Mutating a minibinder against PilZ

The target was the pilus assembly protein PilZ from an unclassified Lysobacter.

Target sequence: MNLPGAGGARQAIQTLALTTIDEVYAAYMPFVKHGGLFLKTTKRYSLGDPVFLVVTLPSSTERHAVACHVCWYTPARAQESRVEGIGLQFDDTNEAATLRGQIENLLAGRESESPTATL

Starting binder: SEKGAVLLIRFEFDDKVSKKLVKLLFRFIKKQLKQIGSKKRGEMEEVVDRLYDKLMKKFPDDDVPAEDIHEALEEVQQEVNEIVQEQ

The two are predicted to dock like this:
């Protein structure tokens, strides 16, 4: 399909379909350099693991293929109601910058007091 | 175990970070310390509070440079590890 693992050793490939603005808001990690997205998963990762992420944003058929690495881990059923998963920090690429720009446009004017999946 | 376990994160911040987000980050770190169950937990939480206050006092504006946040987090980790290892 549209897996951009060309030219290198295979890395983990994940997909993330964000179908509503609320889902985008909950997943987005604006505080990490280059931006990031939280992925709900029970699959085990180590911090720093490379992950290739294919993202679909609400009301769009465009697929955003971005190289990332694991930067955050929320364990299953810690002391909070947080959902298990990983945070994926975007690598410094043009594809990531395009995706981040579209996310920030979708979230423009949204109040930031609501909890997210991370911070 | 008690092996300096505050790091469920490893990321670079954007160039500047709002004080609100920094507050949430340090609060998250304190929540991680509560899960350790050490008798020294209160002492570790005081380190986090002190270093947070120091960081906030250094930057009176609304944003904190990412470099200073990384430096503060490294200090938190070093001091917490020292407290844990003294047991």

All structures here were computed, and each change in binding reflects how a model rated the predicted interface, with nothing measured.

The first variant combined I9L in the binder's first strand, F11W in the following loop and L21I in its first helix. Predicted affinity fell. Ile9 had rested on target Trp72, Phe11 on target Phe31, Val32, Cys71 and Trp72, and Leu21 on target Phe31. The new complex could not be modelled reliably, leaving the cause open.

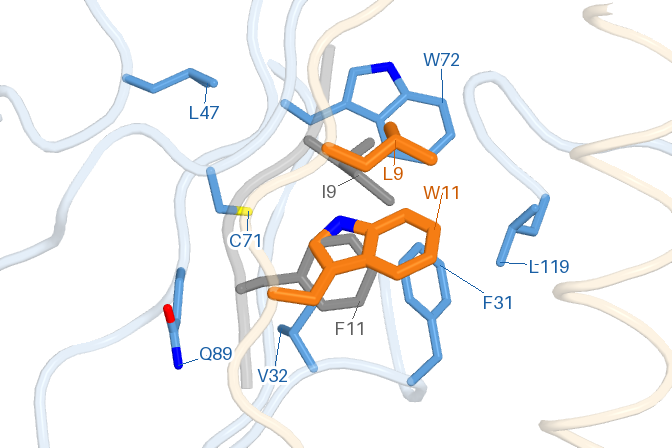
F11W and I9L near target Phe31, Val32, Cys71 and Trp72, with old side chains gray, new ones orange and target residues blue. In every panel, a dashed line is a polar contact in that particular model; only those that persist from model to model count as bonds in the text.

F13Y, in the same loop, lowered predicted affinity. Phe13 had packed against target Phe31, but the pose was too uncertain to show what the added hydroxyl did.

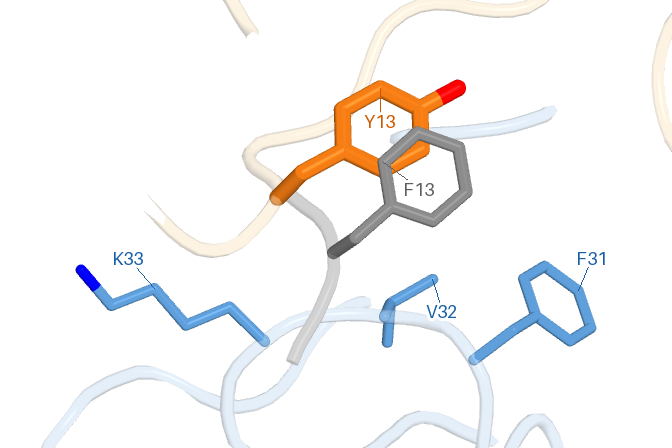
F13Y beside target Phe31, Val32 and Lys33.

With L21K, predicted affinity rose sharply, and this variant became the incumbent. Where leucine had touched target Phe31, lysine lay against both Pro30 and Phe31, despite the like charge of target Arg100 nearby. The binder shifted, bringing Leu7 onto target Trp72, Leu8 onto Leu47 and Phe11 onto Met29. That broader packing probably contributed to the gain.

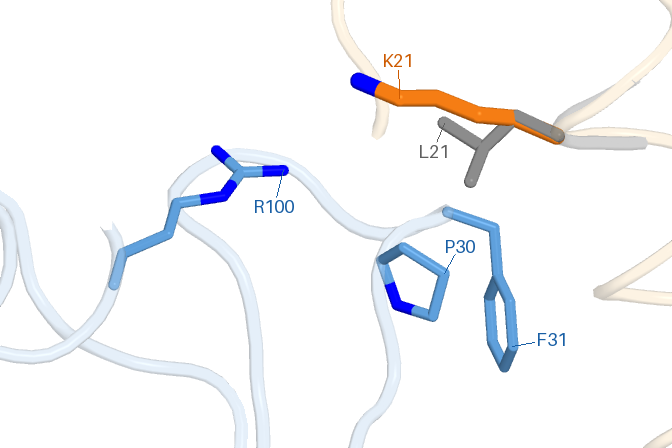
L21K with target Pro30, Phe31 and Arg100, the old binder superposed on the new pose.

I36Q, further along the first helix, sent predicted affinity steeply down. Isoleucine had only grazed target Thr74, and glutamine found no stable partner. The binder moved and lost its new contacts at Leu7, Leu8 and Phe11, suggesting that a nonpolar residue here helped hold the pose.

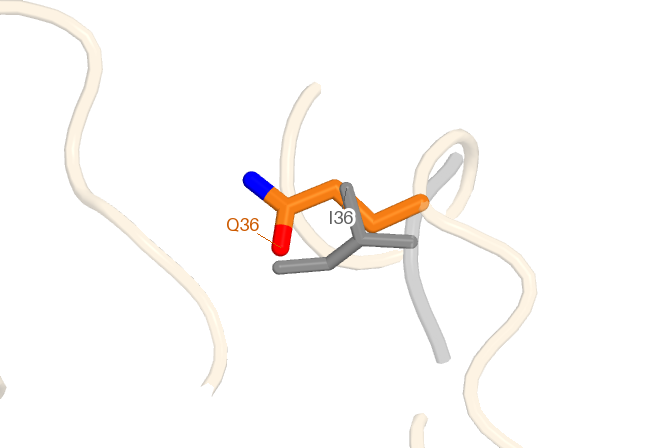
I36Q, the old binder superposed on the new pose, with no target residue close enough to draw.

Next came V6L near the amino terminus, with F13W and I36Q. Predicted affinity dropped far below the incumbent's, and no dependable pose emerged. Val6 had brushed target Tyr73 and Pro75, and Phe13 had covered target Phe31, but I36Q alone could have explained the loss.

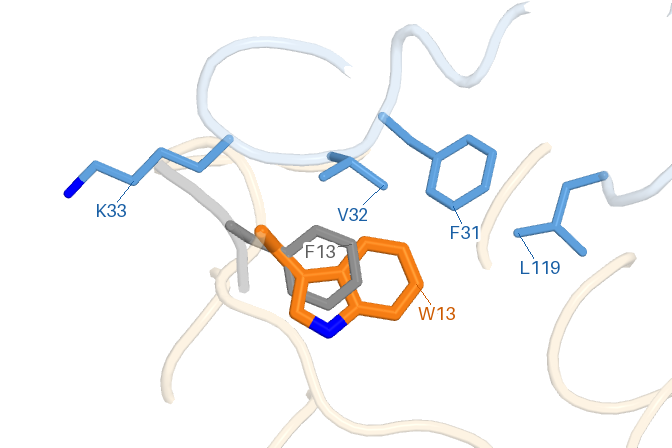
F13W near target Phe31, Val32, Lys33 and Leu119.

I29R and I36H in the first helix, with V84Q in the third, caused a large fall in predicted affinity. Ile29 had packed on target Trp72, whereas none of the new residues held a contact. The binder shifted, and Arg10 lost its backbone hydrogen bond to target Cys71. Replacing hydrophobic cover on the tryptophan with a charge plausibly contributed.

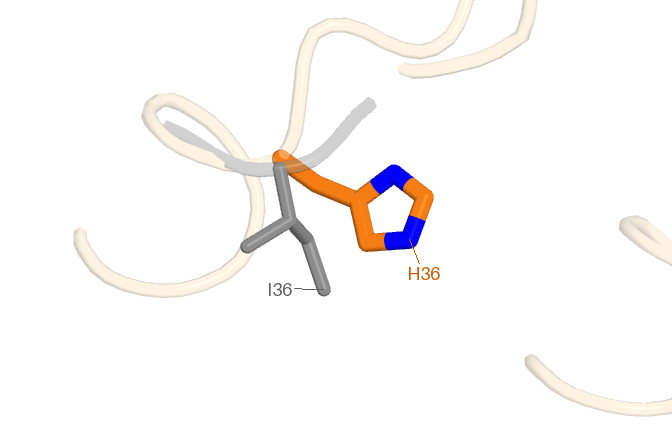
I36H, the old binder overlaid on the new pose, with no target residue in drawing range.

Predicted affinity also fell heavily with L25Y in the first helix, D49F in the second and Q87S at the carboxyl terminus. Tyr25 kept leucine's contact with target Phe31, Phe49 packed on target Leu119, which aspartate had only skimmed, and position 87 stayed free. Binder Lys20 lost a hydrogen bond to the backbone of target Glu111, but the contacts did not explain so large a drop.

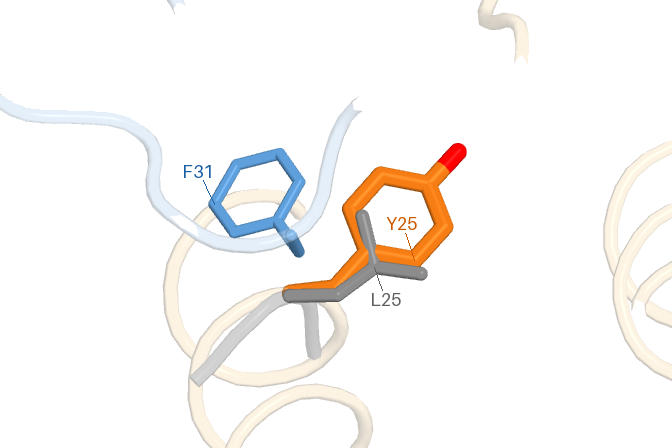
L25Y against target Phe31.

I29V left predicted affinity essentially unchanged. Valine still packed on target Trp72, so a smaller branched hydrophobe apparently sufficed. The incumbent stayed.

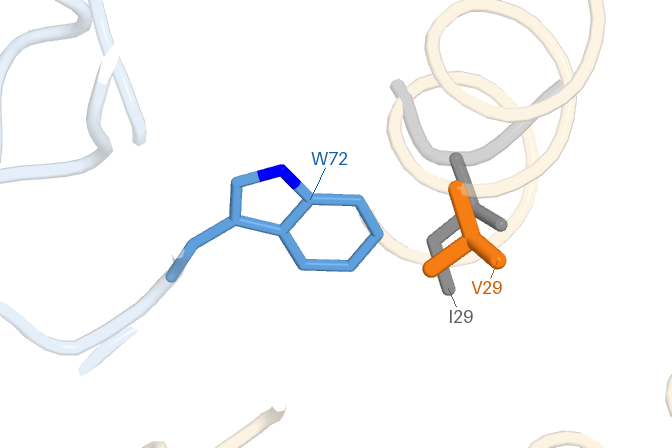
I29V beside target Trp72.

Combining F11W with L24G and F26M, both in the first helix, cut predicted affinity severely. Trp11 kept phenylalanine's partners and added a hydrogen bond to the backbone of target Cys71, while Met26 stayed on target Leu119. Gly24 lost leucine's light contacts with target Tyr25 and Pro30. Glycine may have weakened the helix, though its effect was not isolated.

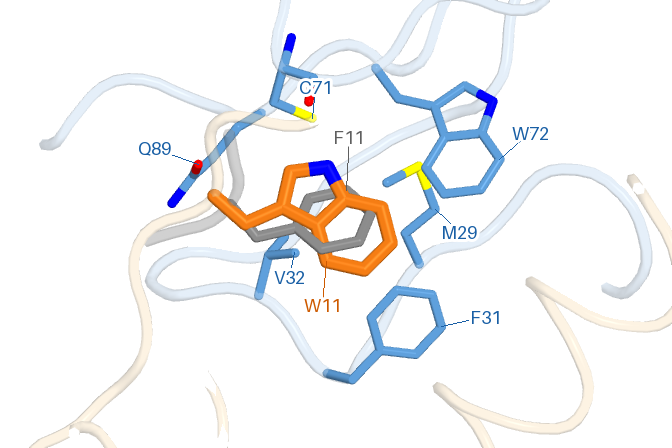
F11W among target Met29, Phe31, Val32, Cys71 and Trp72.

K21R brought a steep fall in predicted affinity. Arginine kept lysine's packing on target Pro30 and Phe31 and hydrogen bonded to the backbone of target Leu119. However, the binder moved, and Leu7, Leu8 and Phe11 lost the contacts gained with lysine. Positive charge alone was evidently insufficient, and the bulkier guanidinium may have favored a different seating.

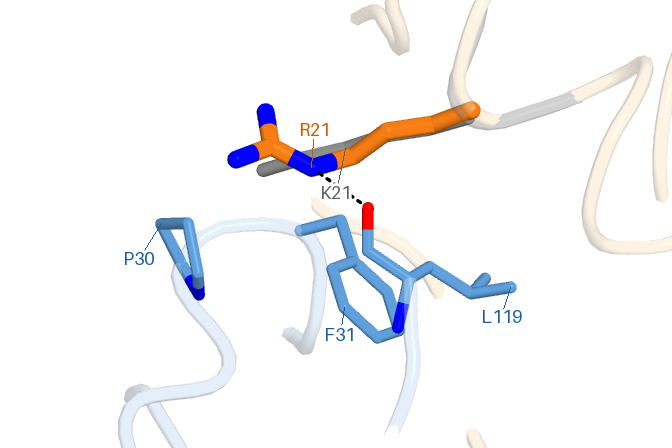
K21R with target Pro30, Phe31 and Leu119, the old binder superposed on the new pose.

The variant carrying V17W in the second strand, Q35W in the first helix and Y52E in the second helix fell far in predicted affinity. Trp17 pressed on target Phe31, which valine had grazed, and Trp35 spread beyond glutamine's partner, target Val83, to residues including Lys40 and Thr74. Glu52 gave up tyrosine's contact with target Leu119, and Phe13 left target Phe31 as the pose changed. The added bulk may have displaced useful packing.

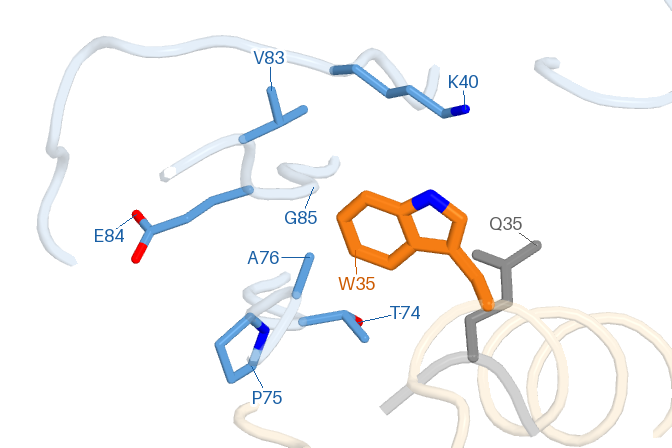
Q35W among target Lys40, Thr74, Ala76 and Val83.

Predicted affinity held level with E12L in the loop, I36V, and R41Q in the second helix. Leu12 preserved glutamate's hydrogen bonds to target Lys33 and Gln89, presumably because they used the binder's backbone. Val36 grazed target Thr74 as isoleucine had, and Gln41 removed a positive charge near target Arg82. None was carried forward.

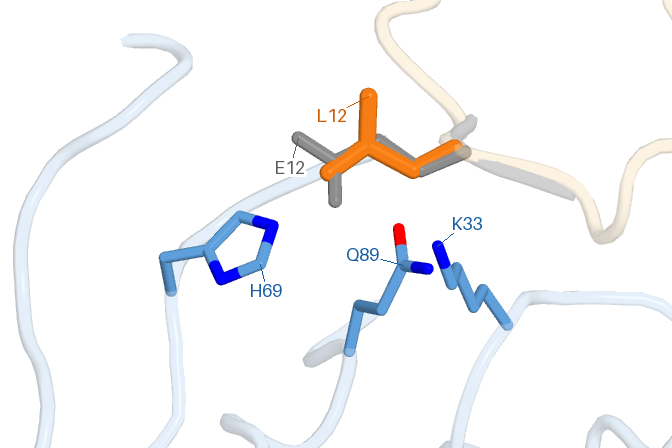
E12L near target Lys33, His69 and Gln89.

On I36R, predicted affinity plunged. Arginine lost the light touch on target Thr74, and the binder again shifted away from its contacts at Leu7, Leu8 and Phe11. As with glutamine, a polar side chain here seemed to unsettle the pose.

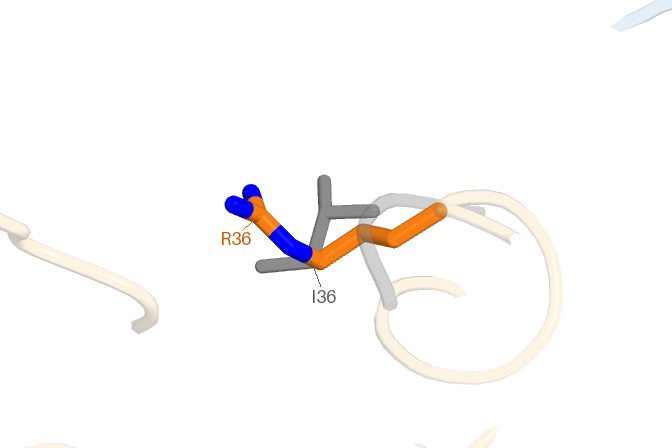
I36R, the old binder superposed on the new pose, with no target residue near enough to show.

L8R in the first strand, F11L, and K16E in the second strand together raised predicted affinity, making a new incumbent. Arg8 retained leucine's packing on target Leu47 and backbone bond to target Tyr73, and also lay against that tyrosine. Leu11 kept all of phenylalanine's partners except target Met29, while position 16 remained out of contact. Binder Leu25 gained target Trp72, suggesting a closer fit of the helix, but no single mutation could be credited.

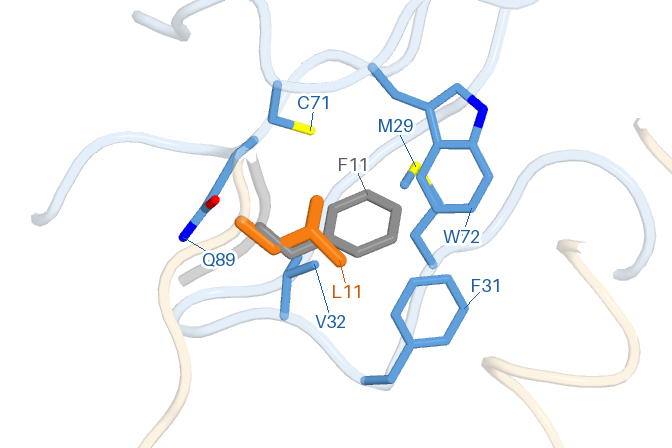
F11L among target Met29, Phe31, Val32, Cys71 and Trp72.

Against this incumbent, R10W in the first strand with F13L and D14Y in the loop reduced predicted affinity. Trp10 kept arginine's contacts with target Leu47 and Cys71, and Tyr14 packed on target Lys33, which aspartate had merely brushed. Leu13 only skimmed target Phe31, and Arg8 left target Leu47. Those losses may have outweighed the gains.

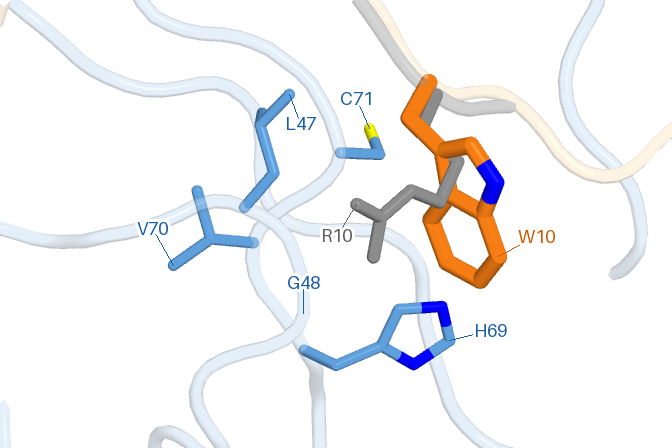
R10W near target Leu47, His69 and Cys71.

F13Y, Q35F and I36L together made no real difference to predicted affinity, and the incumbent stood. Tyr13 touched target Phe31 more lightly than phenylalanine had. Phe35 replaced glutamine's glancing contacts with packing on target Thr74 and backbone bonds to target Arg77 and Ala78, perhaps compensating. Leu36 rested on target Pro75, as isoleucine did in this incumbent.

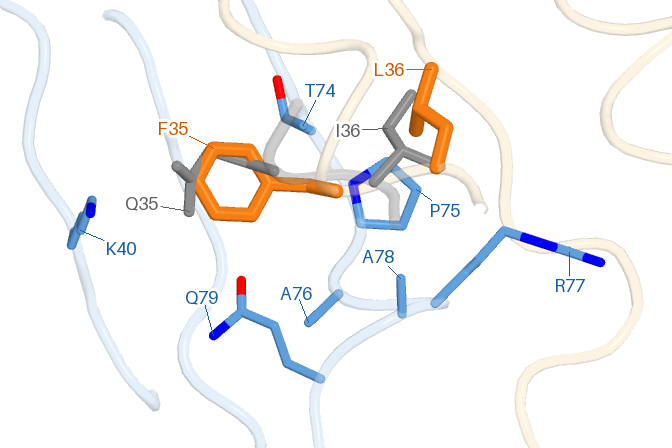
Q35F and I36L near target Thr74, Pro75, Arg77 and Ala78.

A large drop in predicted affinity followed L11S, K21A and I36T. Ser11 lost leucine's contacts with target Phe31 and Trp72, Ala21 no longer reached target Pro30, and Thr36 left target Pro75. Each removed nonpolar packing, so all three may have contributed.

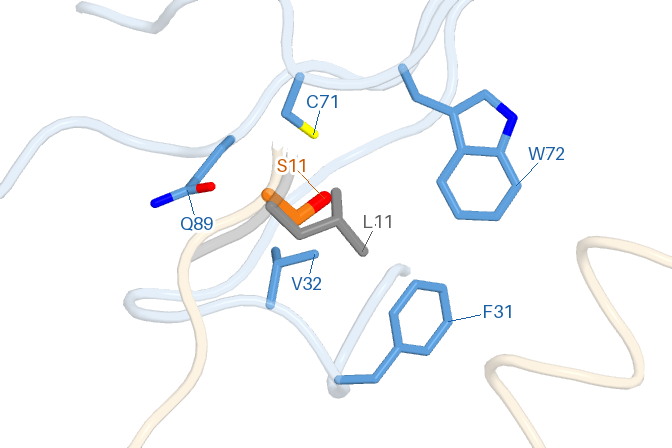
L11S near target Phe31, Val32, Cys71 and Trp72.

L11K, with K30R and Q35K in the first helix, lowered predicted affinity greatly. Lys11 touched the same target residues as leucine but placed a charge among hydrophobic groups, which was probably costly. Arg30 lost lysine's contact with target Leu119, Lys35 made only faint contacts, as glutamine had, and Leu25 came off target Trp72.

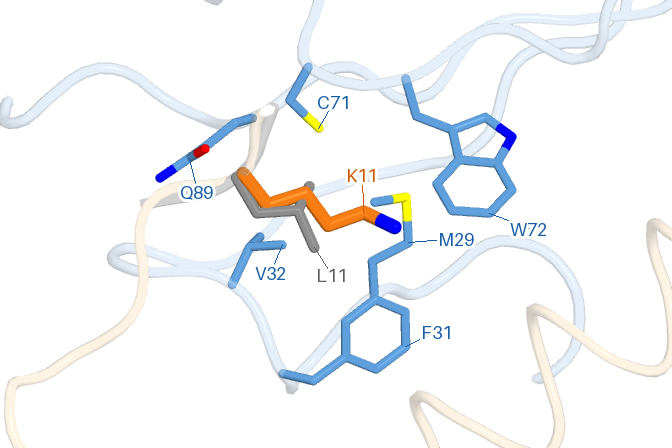
L11K among target Phe31, Val32, Cys71 and Trp72.

The best design carried L8R, F11L, K16E and L21K. Its interface was confidently modelled, and its predicted affinity was far above that of the starting binder.

Final binder: SEKGAVLRIRLEFDDEVSKKKVKLLFRFIKKQLKQIGSKKRGEMEEVVDRLYDKLMKKFPDDDVPAEDIHEALEEVQQEVNEIVQEQ

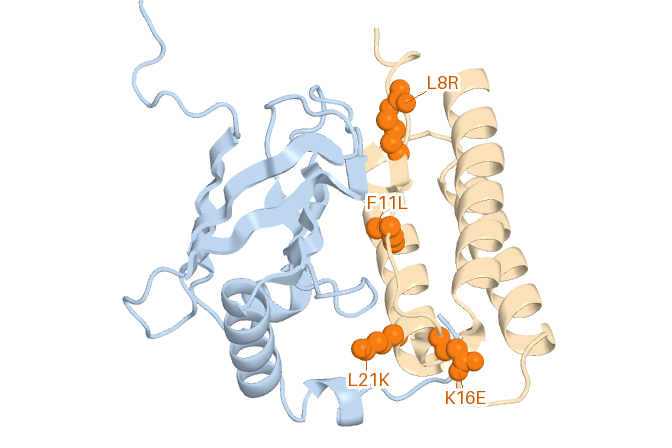
The final complex, with the target pale blue, the binder pale orange and side chains that differ from the start as orange spheres.

The predictions favored a binder that paired its backbone at positions 8, 10 and 12 with target Tyr73, Cys71 and Lys33, and covered target Phe31 and Trp72 with hydrophobic side chains. Ile9, Phe13, Leu25 and Phe28 supplied that cover, along with leucine or phenylalanine at 11 and isoleucine or valine at 29. Lysine at 21, against target Pro30 and Phe31, gave the clearest predicted gain. Position 36, near target Thr74 and Pro75, suited isoleucine, valine or leucine, while position 8 accepted arginine and position 12 leucine.

The predictions argued most directly against arginine at 21, glutamine or arginine at 36 and, with an uncertain pose, tyrosine alone at 13. Tryptophan, serine or lysine at 11 and arginine at 29 also looked best avoided, though each was tested only alongside other mutations.